# Changing a minibinder against an Orobanchaceae S-protein homolog

The target is an S-protein homolog from Orobanchaceae, possibly a single domain of the protein.

Target sequence: MELSKEHFFIIAFALLVLANKPIASQAKETNLLDYTVVSVKNDIQSENITIHCYSTEDNLGTLTLSYGANYTWHFNINVGRSTKFWCDFKTTHGSGNYGVYTPKLHVRCDYQCNWLIRANGPCLVQSNYYGQLWCQNWKSVPSLQNLSPKSPE

Starting binder: MDFYESARRAFNLILENLDKIIRAVRRAYREGADSLSMTLYLESDGKPYIMNVKAYRRKGYWKVYVLVRDEDGNATLVIFTVSNKVLDKEE

In silico complex, binder last:
Amino acid sequence: MELSKEHFFIIAFALLVLANKPIASQAKETNLLDYTVVSVKNDIQSENITIHCYSTEDNLGTLTLSYGANYTWHFNINVGRSTKFWCDFKTTHGSGNYGVYTPKLHVRCDYQCNWLIRANGPCLVQSNYYGQLWCQNWKSVPSLQNLSPKSPE
Amino acid sequence: MDFYESARRAFNLILENLDKIIRAVRRAYREGADSLSMTLYLESDGKPYIMNVKAYRRKGYWKVYVLVRDEDGNATLVIFTVSNKVLDKEE
Repeated sequence: MELSKEHFFIIAFALLVLANKPIASQAKETNLLDYTVVSVKNDIQSENITIHCYSTEDNLGTLTLSYGANYTWHFNINVGRSTKFWCDFKTTHGSGNYGVYTPKLHVRCDYQCNWLIRANGPCLVQSNYYGQLWCQNWKSVPSLQNLSPKSPE
Repeated sequence: MDFYESARRAFNLILENLDKIIRAVRRAYREGADSLSMTLYLESDGKPYIMNVKAYRRKGYWKVYVLVRDEDGNATLVIFTVSNKVLDKEE
């Protein structure tokens, strides 16, 4: 059941808060209950990828992900005015900057936007469409002649 | 391939140490600091985790970033705020 997988983090968090009274008290006094999730998983075999994710308020840093590893972040949409995140991806198959969480994406993934980074490009798991992948092509790709002289994207 | 297992364990570790994190932020707040950085080396089910906490003073609150990394290269980041009212409370 694809719905249960993609809402697991919210359900698990709520259950932990309810089951642990000292943690529940501190969670009420912070904004931990209003969580949104974005994740990026490297789905390119035999390759490490480089990601740099950010919003207007937060620079999440640059990370290297081995095959099968993921980077997940949780944030409260009531903190700050912007609720958009972008990622720069670098792979041997291509590179580009993509909006991984934007208002336009709510129709596809609601508040849990999970991305699989594949050889052809980043793919969103569409929880609102039975988990069907929505894939984008790399904005910049290496040439067969071992790199284009101009790849400004 | 289990997105949810690694993130669930990271959440559990953050919740289990939330009291410690808030105490550290409260101390920094009361000492008049502008930021805090701390690292915790944790275990869950015999596996090691590294938790990095960074917190920054803002107007009326602190913004907290908690990053948990496991031995398999997964990373989980939780971003939250703690109001100065919460930090002013006695323990």

All structures here are computer models, and every effect on binding is a prediction drawn from them, not a measurement.

## Candidate 1: L77->M

Changing the binder's L77->M has a neutral predicted effect. In the starting design, our first template, this leucine sits on strand 4 and rests against the target's L60, Y71 and W73, while its backbone hydrogen-bonds to the target's T72 and H74.

Methionine keeps the backbone bonds and the aromatic neighbors but loses L60. A flexible hydrophobic side chain seems an adequate substitute, though it offers no advantage, and the template keeps leucine.

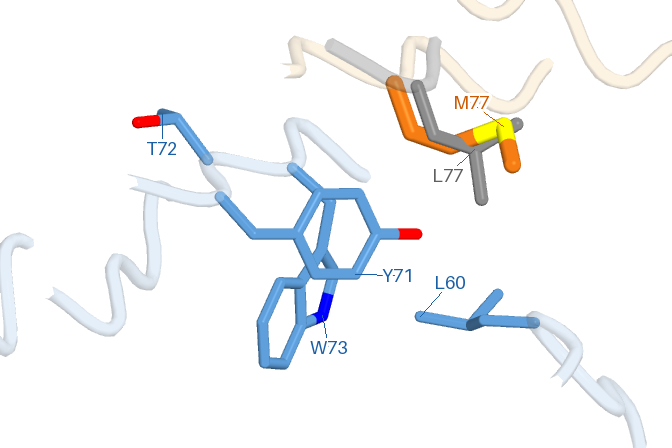
L77->M beside target L60, Y71, T72 and W73, with the old side chain in gray, the new one in orange and target residues in blue. Only one of the repeated predictions is pictured each time, with dashes for its possible hydrogen bonds; the text goes by what most predictions agree on, which may be fewer bonds.

## Candidate 2: L18->F/L77->F

With L18->F/L77->F, the predicted effect is negative. On binder helix 1, L18 touches the target's Q26 and L32, and phenylalanine extends that reach to A27 and T30. F77 keeps the same partners as the leucine it replaces.

Elsewhere on helix 1, F11 gains the target's V17, but R8, N12 and L15 lose contact with target F8, L16 and F13, respectively. The larger rings may disturb how the helix sits, though we cannot tell which change is responsible. Neither is kept.

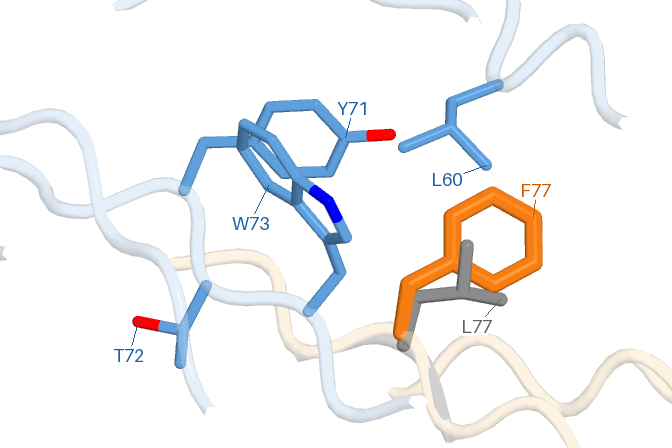
L77->F with the target's L60, Y71, T72 and W73.

## Candidate 3: Y4->S

The predicted effect of Y4->S is positive. Tyrosine, in the binder's N-terminal loop, lies against the target's K5, E6 and F9 and hydrogen-bonds to the backbone of K5 and E6. Serine gives all this up and only grazes target Q112.

Helix 1 also loses its contacts with target F8, F13 and L16, while the binder's N74 settles against target N70. One reading is that holding the target's N-terminal stretch is worth little here, and that releasing it suits the strand interface. S4 enters the template.

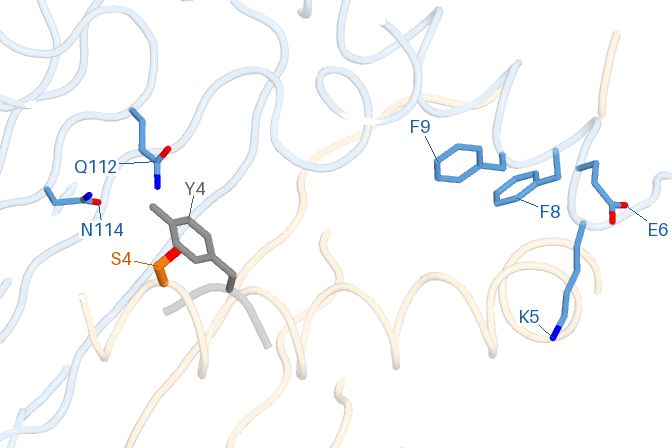
Y4->S with target K5, E6, F8, F9, Q112 and N114.

## Candidate 4: D72->N/E90->Q

D72->N/E90->Q makes no appreciable predicted difference. Both changes turn an acidic loop residue into its neutral amide. Binder position 72 only brushes the target's S66 and A69 in either form, and position 90 has no lasting target contact. Neither charge appears to matter much, and the template is unchanged.

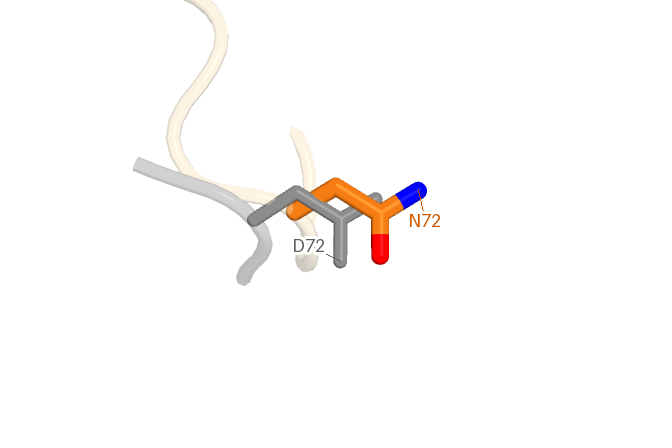
D72->N, with no target residue near enough to be drawn.

## Candidate 5: G73->E

For G73->E, the predicted effect is neutral. The glycine on binder strand 4 makes only glancing contact with target L65, A69 and N70, whereas glutamate reaches out to hydrogen-bond with target S66. A polar group often just trades a bond with water for a bond with protein, which may be why this one brings no clear gain. The template retains glycine.

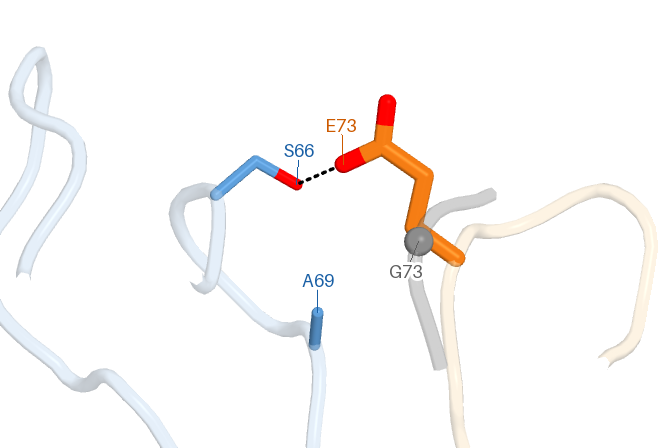
G73->E alongside the target's S66 and A69.

## Candidate 6: E16->W/L18->W

The pair E16->W/L18->W has a negative predicted effect. Neither of these helix 1 positions holds a steady target contact in the current template. W16 finds the target's F8, while W18 finds no stable partner.

The binder also shifts its pose, and its A7 comes away from target T72. Accommodating the bulky rings may cost more than the new contact returns, but their separate roles are unknown. Both changes are dropped.

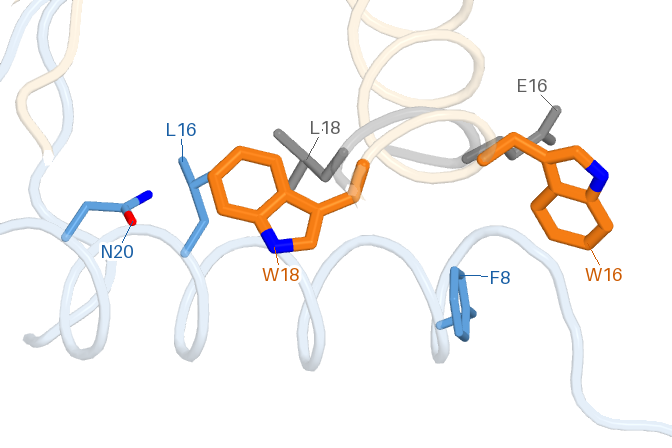
L18->W and E16->W near target F8, L16 and N20, with the old binder superimposed on the new pose.

## Candidate 7: F3->N/F11->R

F3->N/F11->R comes out negative in the prediction. The binder's F3, in the N-terminal loop, nestles among target K41, N70, N114 and L116, and asparagine holds on to none of them. On helix 1, F11 lies against target H74. Arginine keeps that contact and adds a hydrogen bond.

The binder's N74 also loses packing and a hydrogen bond with target N70. Removing the ring at position 3 is a plausible cause of the decline, but R11 may contribute too. The template keeps both phenylalanines.

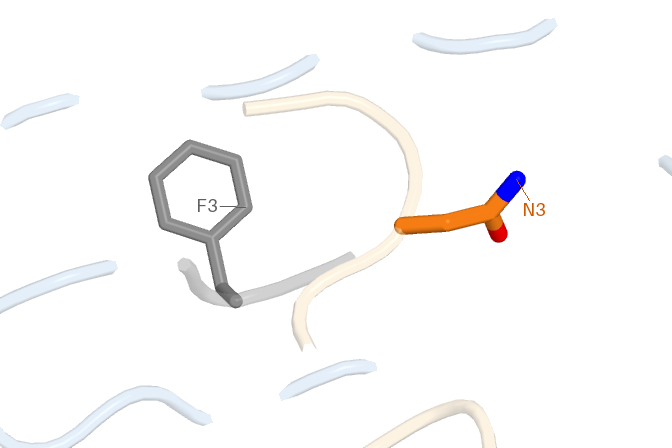
F3->N, with the old binder overlaid on the new pose and no target residue close enough to show.

## Candidate 8: G73->E/F80->I

Combining G73->E/F80->I gives a positive predicted effect. On binder strand 4, F80 has no steady partner in this template, although it touched target T30 and L32 in the starting design. Isoleucine recovers both. E73 merely skims target A69 this time.

Nearby, the binder's V78 now leans on target Y35, and the backbone of I79 hydrogen-bonds to that same residue. Binder M1 also meets target V125. Isoleucine is β-branched and suits strands, so it may help seat this segment. Since G73->E alone was neutral, I80 is the likelier source of the gain, though the two could cooperate. Both join S4 in the template.

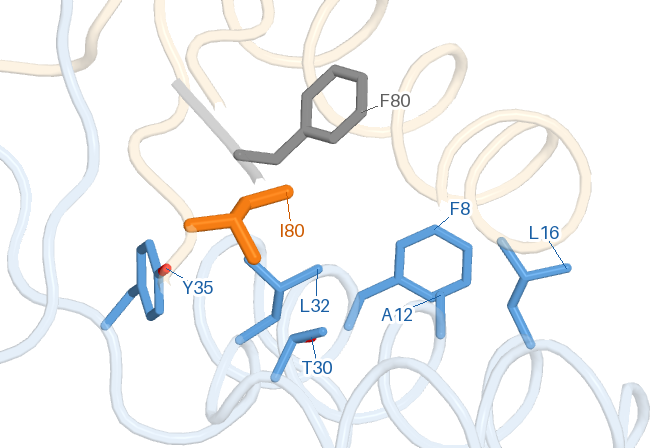
F80->I among target F8, A12, L16, T30, L32 and Y35.

## Candidate 9: V78->F

Enlarging the side chain with V78->F has a negative predicted effect. Valine, on binder strand 4, fits against the target's Y35 and H74. Phenylalanine keeps H74 but exchanges Y35 for L32.

Helix 1 contacts rearrange as well: binder F11 leaves target H74 for L32, and I14 takes over from L18 in touching L32. The ring probably crowds the space where helix and strand meet the target. Valine stays.

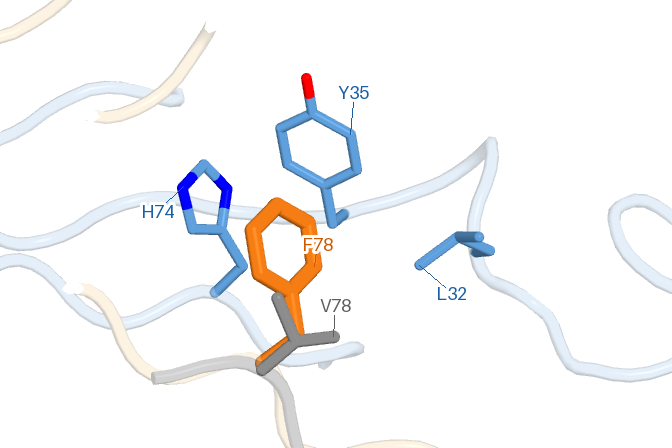
V78->F next to the target's L32, Y35 and H74.

## Candidate 10: L15->F

For L15->F, the predicted effect is strongly negative. The leucine on binder helix 1 touches target L32, while phenylalanine makes no steady contact at all. The rigid ring may not fit where leucine does, but this local loss hardly explains so large a drop. L15 remains in the template.

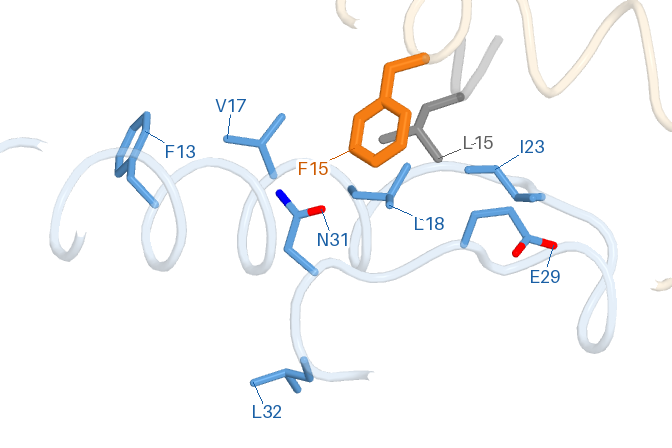
L15->F with target F13, V17, L18, I23, E29, N31 and L32.

## Candidate 11: N74->D

N74->D is negative in its predicted effect. This asparagine on binder strand 4 lies against target N70 and hydrogen-bonds to both its backbone and its side chain. Aspartate retains only the bond to the backbone.

The two residues are nearly the same shape, but an amide can donate and accept hydrogen bonds, whereas a carboxylate only accepts. That difference may account for the poorer match. Binder F3, I22 and V86 also lose target N114, Q26 and E29, respectively. The template keeps asparagine.

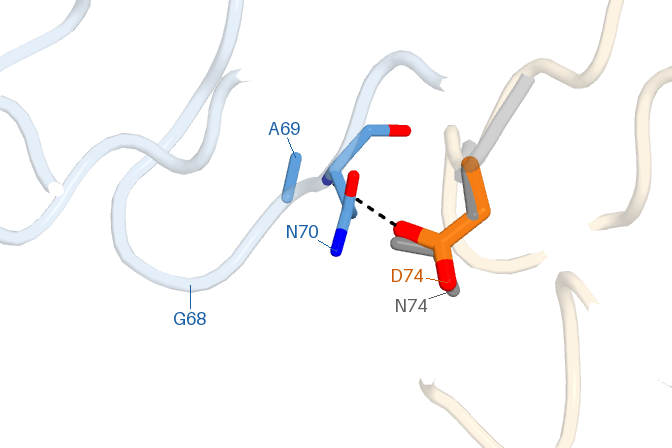
N74->D beside target G68, A69 and N70.

## Candidate 12: A7->T

The prediction for A7->T shows a negative effect. Alanine and threonine both touch target T72 from binder helix 1, and the only contact lost is between binder M1 and target V125, so the contacts explain little. Threonine is bulkier and less comfortable in a helix, which could matter at a close approach to the target. It is not adopted.

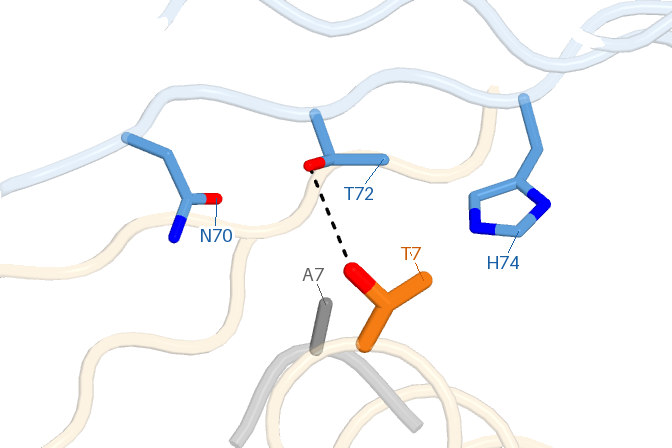
A7->T facing the target's N70, T72 and H74.

## Candidate 13: V86->L

V86->L leaves the prediction essentially level. Valine, on binder helix 2, touches target E29, and leucine has no steady partner. Binder F3 and I22 also let go of target N114 and Q26.

These same contacts disappeared with N74->D. Losing them harmlessly here suggests that the N70 interaction was what mattered there. The template stays as it is.

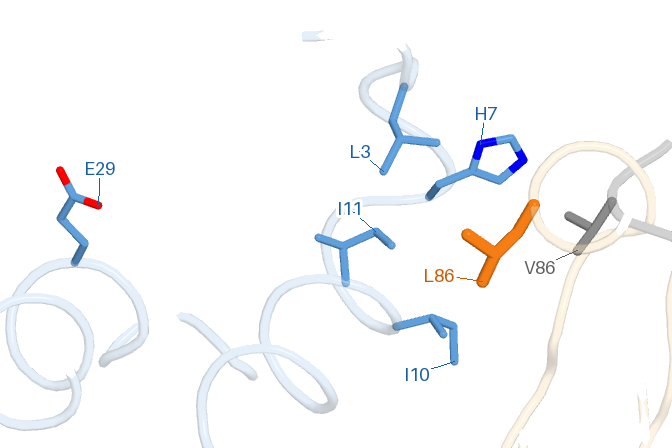
V86->L with target L3, H7, I10, I11 and E29.

## Candidate 14: F11->R/A75->K

Introducing F11->R/A75->K has a large negative predicted effect. At binder position 11, arginine abandons target H74 and lies against Y35. On strand 4, K75 preserves alanine's backbone bonds to target N70 and T72 and its contact with Y71, and also reaches L63.

Placing a long, charged side chain beside those nonpolar groups may be costly. Then again, both candidates carrying R11 fare poorly, and neither tests it alone, so the cause stays open. Neither change is carried forward.

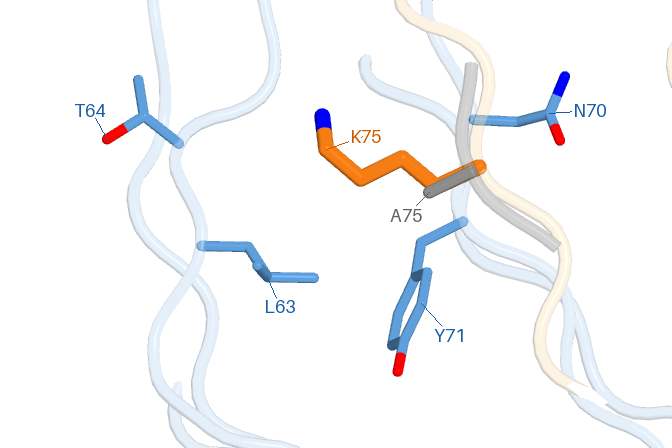
A75->K near the target's L63, T64, N70 and Y71.

## Candidate 15: D2->E

The predicted effect of D2->E is neutral. Neither acid makes a steady target contact from the binder's N-terminal loop, so the extra length appears to have nothing to act on. A hydrogen bond forms elsewhere, between binder D19 and target Q26, without evident benefit. D2 stays.

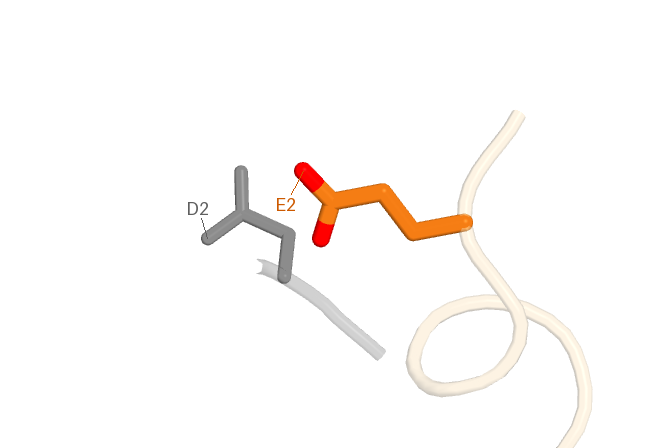
D2->E, with the old binder laid over the new pose and no target residue within drawing range.

## Candidate 16: S4->Y

Restoring tyrosine with S4->Y has a positive predicted effect. Serine has no steady partner in the template, while the ring now lies across the target's S39, K41 and N70. Binder S6 gains a hydrogen bond to target N70, and M1 leaves target V125.

This reverses candidate 3, but the tyrosine lands somewhere new: originally it held the target's N-terminal stretch. With E73 and I80 present, it reinforces the strand surface instead. Its value therefore seems to depend on where the rest of the design places it. Y4 is kept.

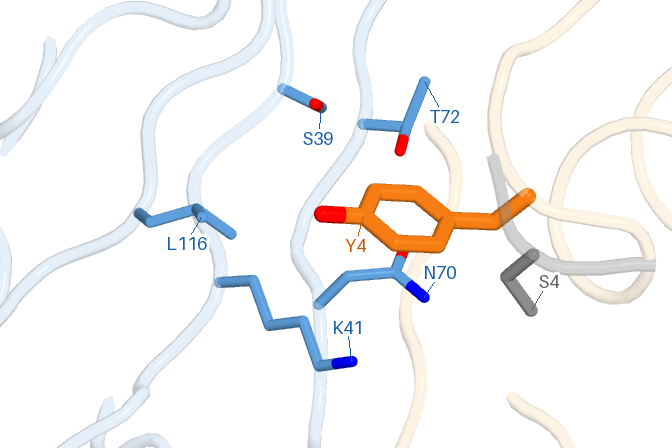
S4->Y with target S39, K41, N70, T72 and L116.

## The resulting design

Candidate 16 is the best overall. It differs from the start only by G73->E/F80->I, yet its predicted binding is far better and its interface is modeled with confidence.

Final binder: MDFYESARRAFNLILENLDKIIRAVRRAYREGADSLSMTLYLESDGKPYIMNVKAYRRKGYWKVYVLVRDEDENATLVIITVSNKVLDKEE

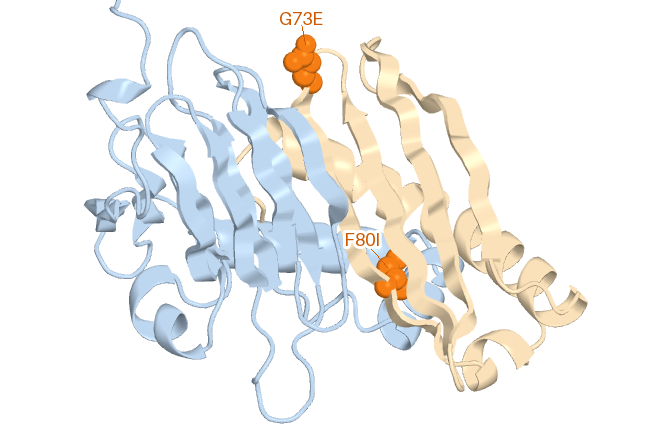
The final complex, with the target in pale blue, the binder in pale orange and side chains that differ from the start as orange spheres.

## What this target wants from a binder

The predictions favor an interface built on strand pairing, with the backbones of binder A75, L77 and I79 bonded to target N70, T72 and H74. Along that strand they favor a neutral amide at 74 for target N70, leucine or methionine at 77 for Y71 and W73, compact valine at 78 for Y35 and H74, and probably isoleucine at 80 for T30 and L32. Binder K63 and Y65 hold target D58 through a salt bridge and a hydrogen bond, though neither was varied.

On helix 1, the models prefer small alanine at 7 and leucine at 15, with F11 resting on target H74. In the N-terminal loop, F3 seems worth keeping, and tyrosine at 4 is favored when it can reach target S39, K41 and N70.

The predictions argue against phenylalanine at 15 or 78, aspartate at 74 and threonine at 7. Large rings at 16 or 18 and positive charges at 11 or 75 are also suspect, although these were tried only in pairs. Conservative changes at peripheral positions 2, 72, 86 and 90 make little predicted difference.